A phenylalanine on a strand of the target, an Imm33-like domain-containing protein from Chromobacterium, sat amid a hydrophobic patch bordered by acidic loops. Facing it was a 79-residue helical minibinder. Every structure here was predicted, and every effect on binding was computed from those models rather than measured.

The target sequence was: MQNSQEQIEICQKYSSEIIAPDDGEMIAIALETIGQLPIRGIRTFKQDGDNISWFFYCGDFSEAPDFFKPMHLSHLNEYLPEVMKYLCLEPGYKFMVDPYGFEDVWKEI

The starting binder was: NEKEEYKKARLIFFLALGRIVRKMQKAGVSAEDILSFLDKVQEEKKEAADKASGHERRALEWIIQATLLLKAIVIIKNQ

Modelled complex:
Amino acid sequence: MQNSQEQIEICQKYSSEIIAPDDGEMIAIALETIGQLPIRGIRTFKQDGDNISWFFYCGDFSEAPDFFKPMHLSHLNEYLPEVMKYLCLEPGYKFMVDPYGFEDVWKEI
Amino acid sequence: NEKEEYKKARLIFFLALGRIVRKMQKAGVSAEDILSFLDKVQEEKKEAADKASGHERRALEWIIQATLLLKAIVIIKNQ
């Protein structure tokens, strides 16, 4: 997946290195929460042998074991186009966004 | 700096926890037993967080969230 100019600009804005997800990388997404606000993302450090670093959910976090579903990164734009610009934020970053102009992006770790 | 020490400690803990889970998987430990182990870690950190404040509490809350994300990966890989 090639970086977009918007992805580069977001990384620059928030002082992040530009770290694209790997080709064929999966993401974890709470599909049943889509439509709730805010839209939230967490990029973790991949463990050796893992192919997921990004987690997305909307509204409130849930501890339910089926809360997150795997999805190929290539399908993410169909479900959450709003998050695509954040994909190159380095591991340790979190964000919250809504369609009314709220954006909060920070490095947790 | 106390803030920076807690930030570093929580990342080190998360990476170590992930290595333990990876070793359990390679040794043939069931997903159910791995998740039970992670539940115990999470409960221990929740109890500690209830007694903590400031930077220590925030670090423990991060560890709790990170452990939930690790559990999600274990569940996904076991499908």

That phenylalanine was F55. The binder's third helix laid L69, A72, I73 and I76 across it and its target neighbours I42, I52, F61, F68 and P70. The first helix reached the target's F45 and its tail, E108 and I109, while the second met its E63. This binder was the initial running best, and all changes were made on the binder.

We began with R to A at position 10 and K to E at position 46, and predicted binding was greatly reduced. R10 had formed a salt bridge with target E108, and binder K46 another with target E63. The variant could not be placed reliably, so repulsion between the new glutamate and E63 was only a plausible explanation.

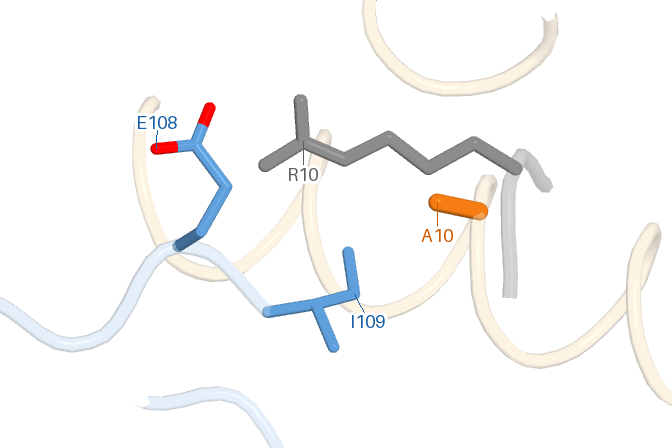
R to A at position 10, laid onto the earlier pose, with the old side chain gray, the new one orange and target E108 and I109 blue. Dashes in these pictures mark polar contacts in a single prediction; the description keeps to bonds found in a majority of the models.

Pairing R to A at position 10 with I to K at position 73 was predicted to strengthen binding greatly. Like the isoleucine, K73 lay against target F55, but it added a salt bridge to D50 and hydrogen bonds to T44 and the I52 backbone. Lysine's greasy stem and charged tip seemed suited to this rim. Despite losing the salt bridges of binder R10 and K77, this became the running best.

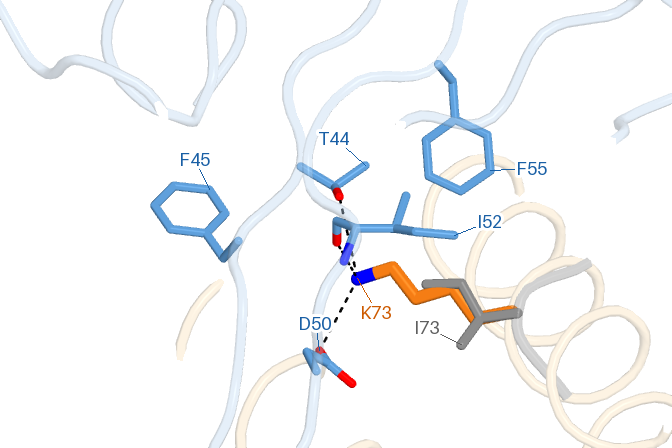
I to K at position 73, with target T44, D50, I52 and F55.

With K to L at position 7 and L to M at position 15, predicted binding was essentially unchanged. On the first helix, M15 settled against target Q47 while position 7 loosened from target I109, perhaps an even trade. Neither change was kept.

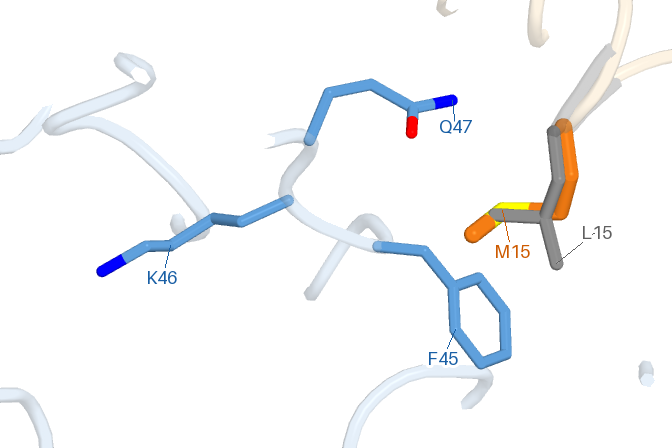
L to M at position 15, beside target F45 and Q47.

The design with L to F at position 15 and L to I at position 69 was predicted to bind far worse. F15 gained contact with target F45 and Q47, but I69 kept only target T44 and F55, losing I42, F61 and F68. Branching nearer the backbone probably fitted this pocket poorly.

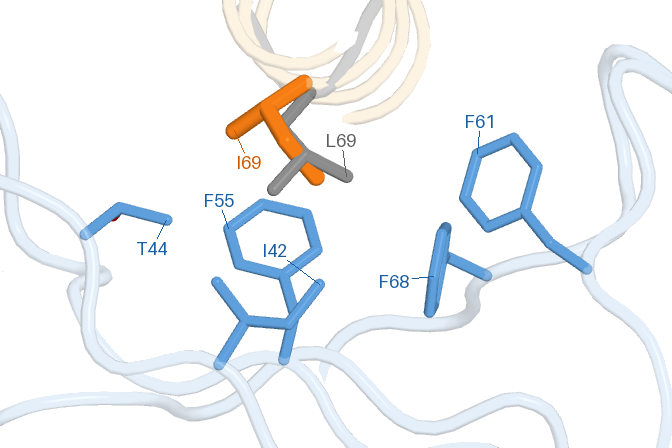
L to I at position 69, among target I42, T44, F55, F61 and F68.

L to E at position 15 with L to V at position 69 was also predicted to weaken binding sharply. E15 found no stable partner, and V69 lost the same target residues as isoleucine had, again suggesting that hydrophobicity without the matching shape was insufficient.

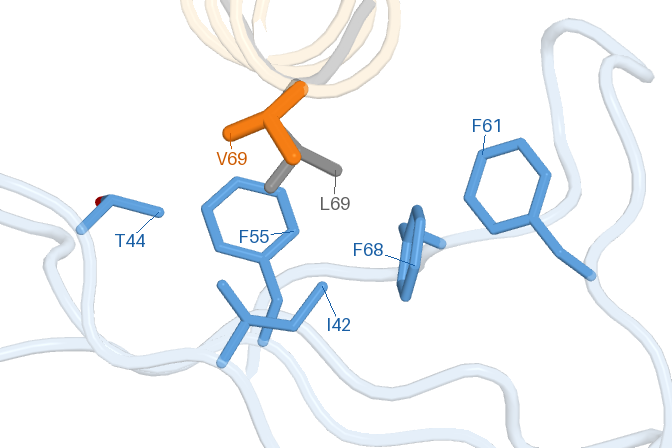
L to V at position 69, with target I42, T44, F55, F61 and F68.

Next came W to F at position 62 and L to Y at position 69, expected to give a much weaker binder. Position 62 let go of target F45, E108 and I109. Y69 met target I52, F55 and F68 in a shifted pose, possibly because its ring and hydroxyl could not sit where leucine had.

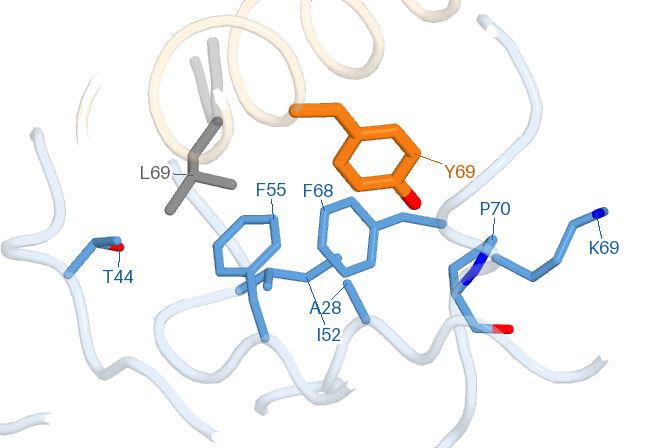
L to Y at position 69, near target I52, F55 and F68.

Predicted binding improved with F to I at position 14 and A to H at position 66. The alanine had lacked a steady partner, whereas histidine reached target I109, and position 14 went from grazing target F45 and Q47 to grazing I109. Binder W62 also gained a hydrogen bond to target E108. A closer hold on the tail may have helped, and this became the running best.

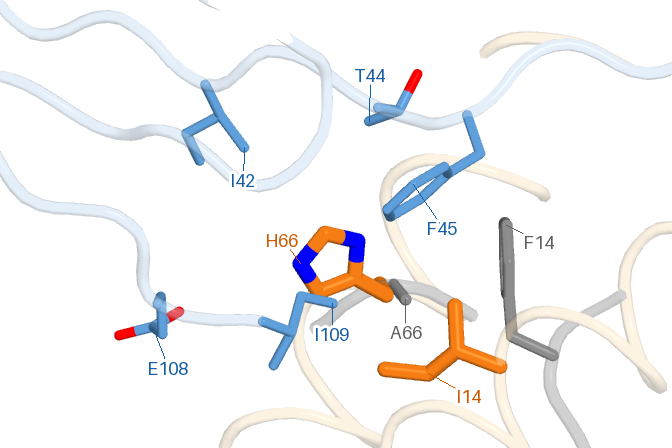
A to H at position 66 and F to I at position 14, with target F45, E108 and I109.

R to K at position 22 and I to E at position 76 greatly reduced predicted binding. K22 kept the hydrogen bond to the target's D48 backbone and added a salt bridge to D50. E76 still lay against target I52 and P70, so the likely cost was placing a charge on a nonpolar surface.

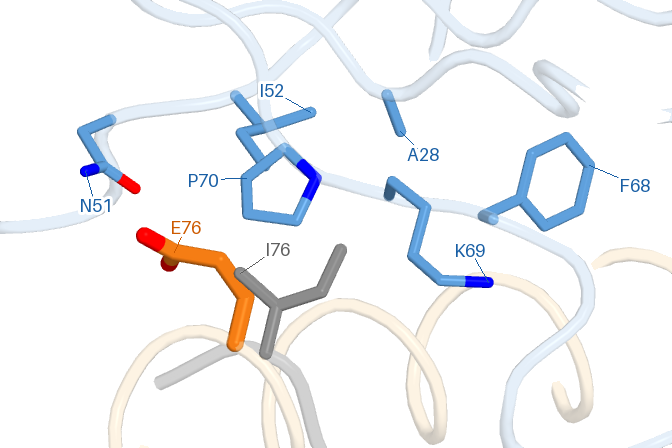
I to E at position 76, against target I52 and P70.

A design carrying R to N at position 19 and H to T at position 66 was predicted to bind worse. Position 19 only brushed target Q47 either way. Threonine lost histidine's contact with target I109, presumably for lack of reach.

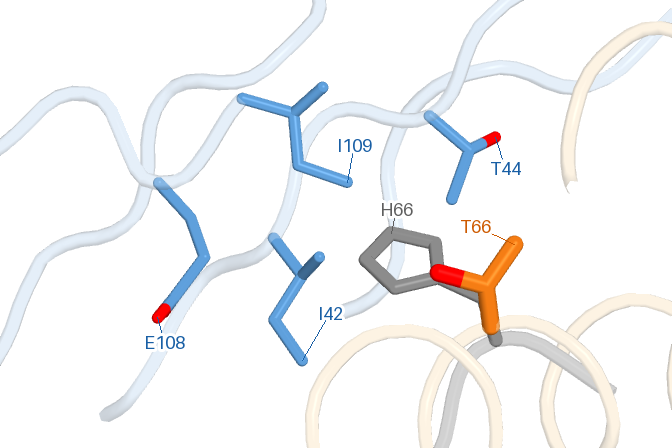
H to T at position 66, with target T44 and I109.

Q to E at position 65 together with L to W at position 69 was expected to make a weaker binder. Tryptophan retained leucine's partners and added target F61. E65 turned a hydrogen bond with target K94 into a salt bridge, but sat near the like charge of target E108. Repulsion or crowding could have contributed, and the binder also lost its K46 salt bridge and H66 packing.

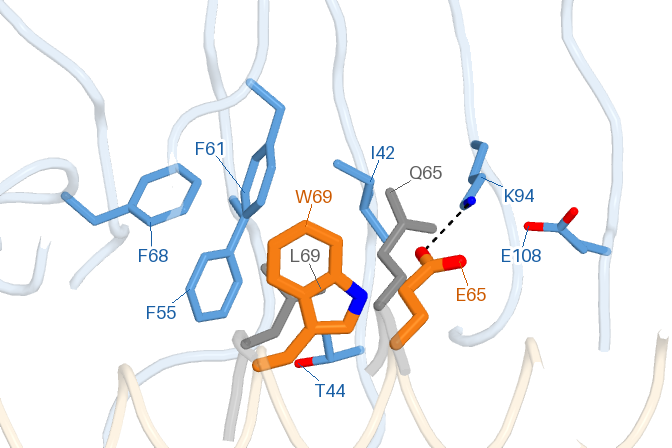
L to W at position 69 and Q to E at position 65, with target F55, F61, K94 and E108.

W to N at position 62 and L to I at position 68 were predicted to strengthen binding. Their own contacts did not explain why: N62 still engaged target E108 and I109, and I68 target F61 and E63. Elsewhere, binder K7 bonded to the target's K107 backbone, binder R58 paired with E108, and a hydrogen bond from binder Q42 replaced the salt bridge to E63. This became the running best.

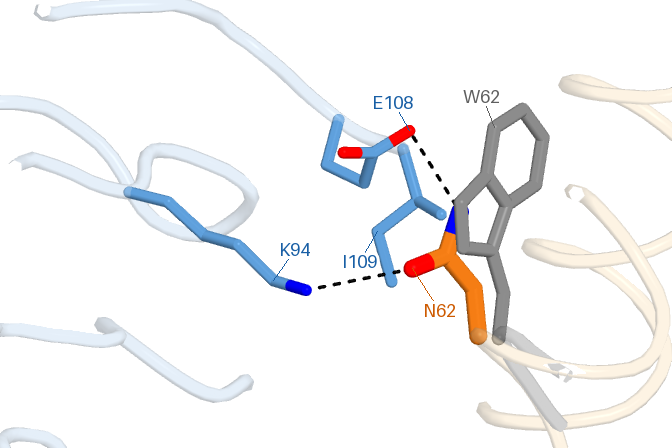
W to N at position 62, with target K94, E108 and I109.

R to Y at position 19 and K to Y at position 73 left predicted binding about level. Y19 remained peripheral. Y73 gave up lysine's polar network but lay against target D50 and I52 and hydrogen-bonded to N51, while binder R22 took over the salt bridge to D50. These gains apparently compensated, and the running best stood.

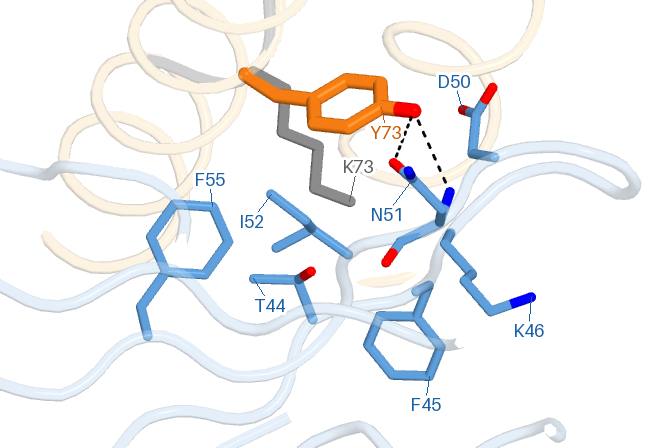
K to Y at position 73, beside target D50, N51 and I52.

Predicted binding was reduced by K to E at position 7 with N to D at position 62. E7 lost the bond to the target's K107 backbone, D62 put a negative charge beside target E108, and binder R58 lost its salt bridge there. The acidic tail seemed to disfavor more acid.

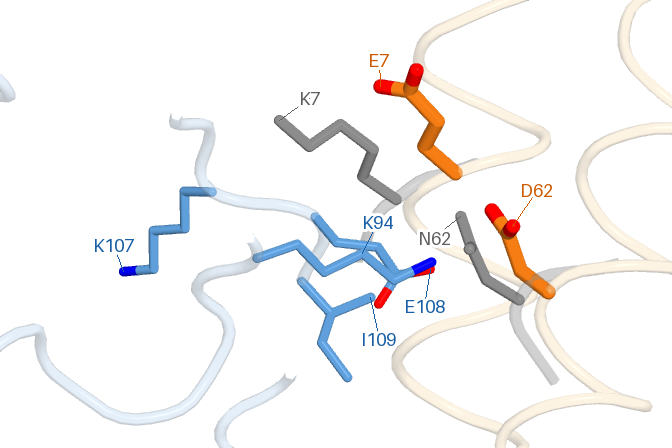
N to D at position 62 and K to E at position 7, near target K107 and E108.

R to S at position 22 and I to T at position 68 made little difference to predicted binding. Serine lost the bond to the target's D48 backbone, while threonine still rested on target F61 and E63, and binder K46 regained its salt bridge. Both positions appeared tolerant, but neither change was carried forward.

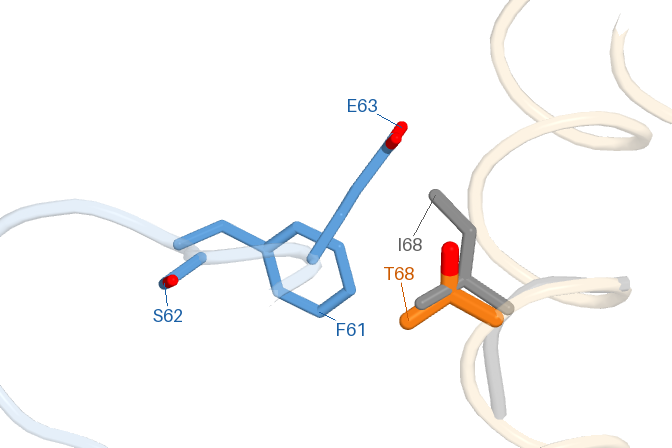
I to T at position 68, against target F61 and E63.

With R to P at position 19 and K to N at position 73, the design was predicted to bind worse. Of lysine's contacts, the shorter N73 kept only the bond to the target's I52 backbone. P19 touched target Q47 but may have strained the first helix, so either change could have been responsible.

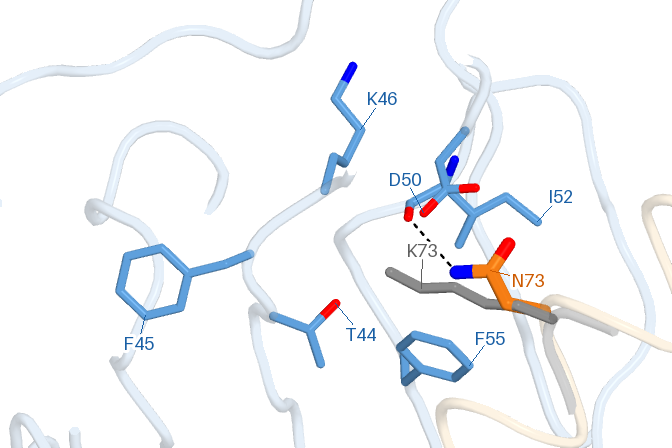
K to N at position 73, with target T44, D50, I52 and F55.

Predicted binding held steady after I to L at position 14 and I to M at position 76. Methionine extended beyond target I52 and P70 to A28, F55, F68 and K69, while L14 eased away from target I109. The broader contact came with no net gain, and the running best stayed.

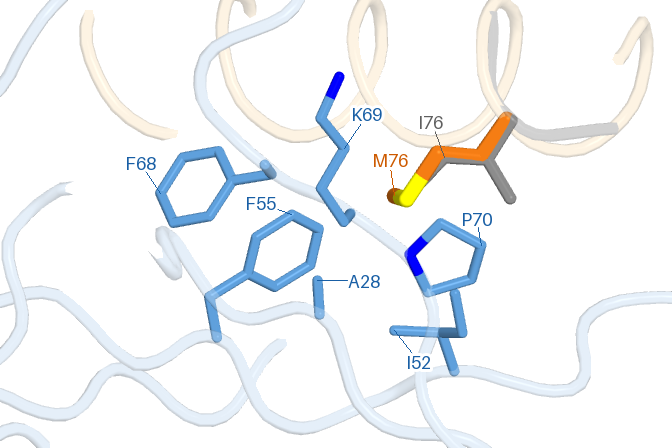
I to M at position 76, among target A28, I52, F55, F68 and P70.

H to Q at position 66 with I to E at position 76 was predicted to weaken binding. Q66 kept target I109 but lost T44, which histidine touched in the running best. E76 again lay on target I52 and P70, where shielding its charge from water was probably costly.

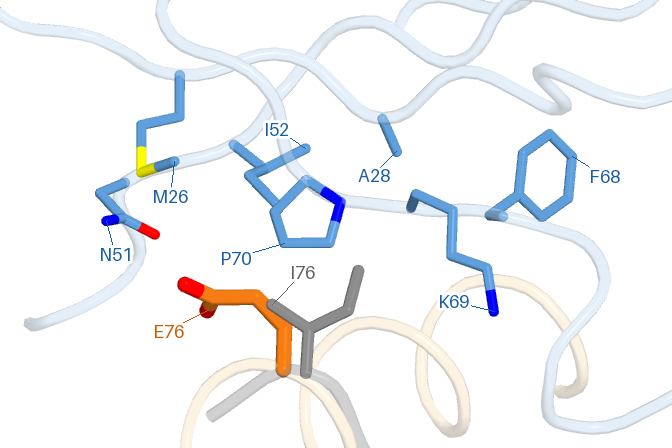
I to E at position 76, with target I52, F68 and P70.

The design with I to K at position 68 and A to K at position 72 was expected to be a far weaker binder. I68 had rested on target F61 and E63, and A72 on target F68. No dependable pose emerged, though long, charged side chains plausibly disrupted the close fit against those rings.

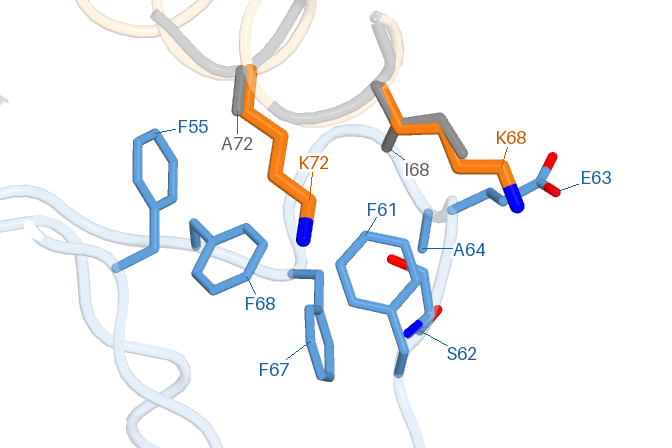
I to K at position 68 and A to K at position 72, laid onto the earlier pose beside target F61, E63 and F68.

K to R at position 7 and N to Q at position 62 left predicted binding much the same. R7 moved its backbone hydrogen bond from target K107 to I109, and Q62 bonded to target K94 instead of E108. These looked like equivalent exchanges, and neither was kept.

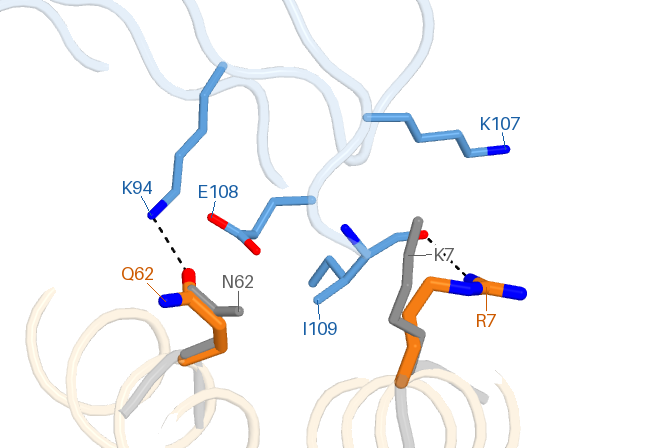
N to Q at position 62 and K to R at position 7, with target K94, K107, E108 and I109.

The best design overall therefore carried A10, I14, N62, H66, I68 and K73. It had a confidently modelled interface and was predicted to bind far better than the start.

Its sequence was: NEKEEYKKAALIFILALGRIVRKMQKAGVSAEDILSFLDKVQEEKKEAADKASGHERRALENIIQHTILLKAKVIIKNQ

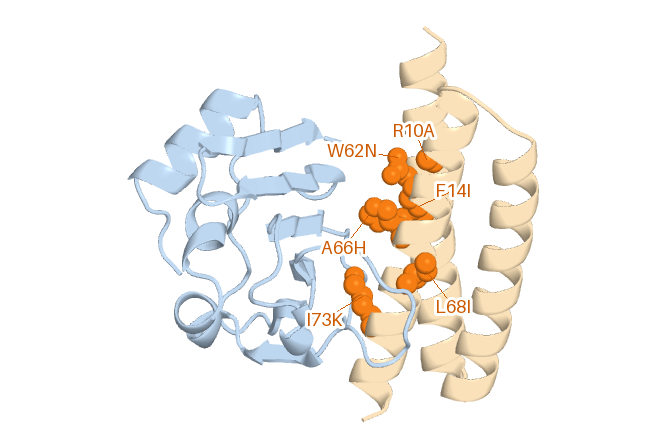
The final complex, with the target pale blue, the binder pale orange and side chains that differ from the start as orange spheres.

So what did this target want? The predictions favored a third helix that fitted the aromatic patch closely, with leucine at binder position 69, a small residue at 72 and a nonpolar one, isoleucine or methionine, at 76. At 73 they favored a long side chain combining packing with a polar tip, such as lysine or tyrosine, while 68 accepted isoleucine or threonine. Facing the target's tail, they favored histidine at 66 and a neutral amide at 62.

They disfavored acids at binder positions 7, 46, 62 and 65, near the target's own acids, along with glutamate at 76, lysines at 68 and 72 together, and every tested replacement of L69. Because the changes came in pairs, each preference remained an inference, but the predictions broadly favored a snug hydrophobic centre with neutral or positive hydrogen-bonding groups around it.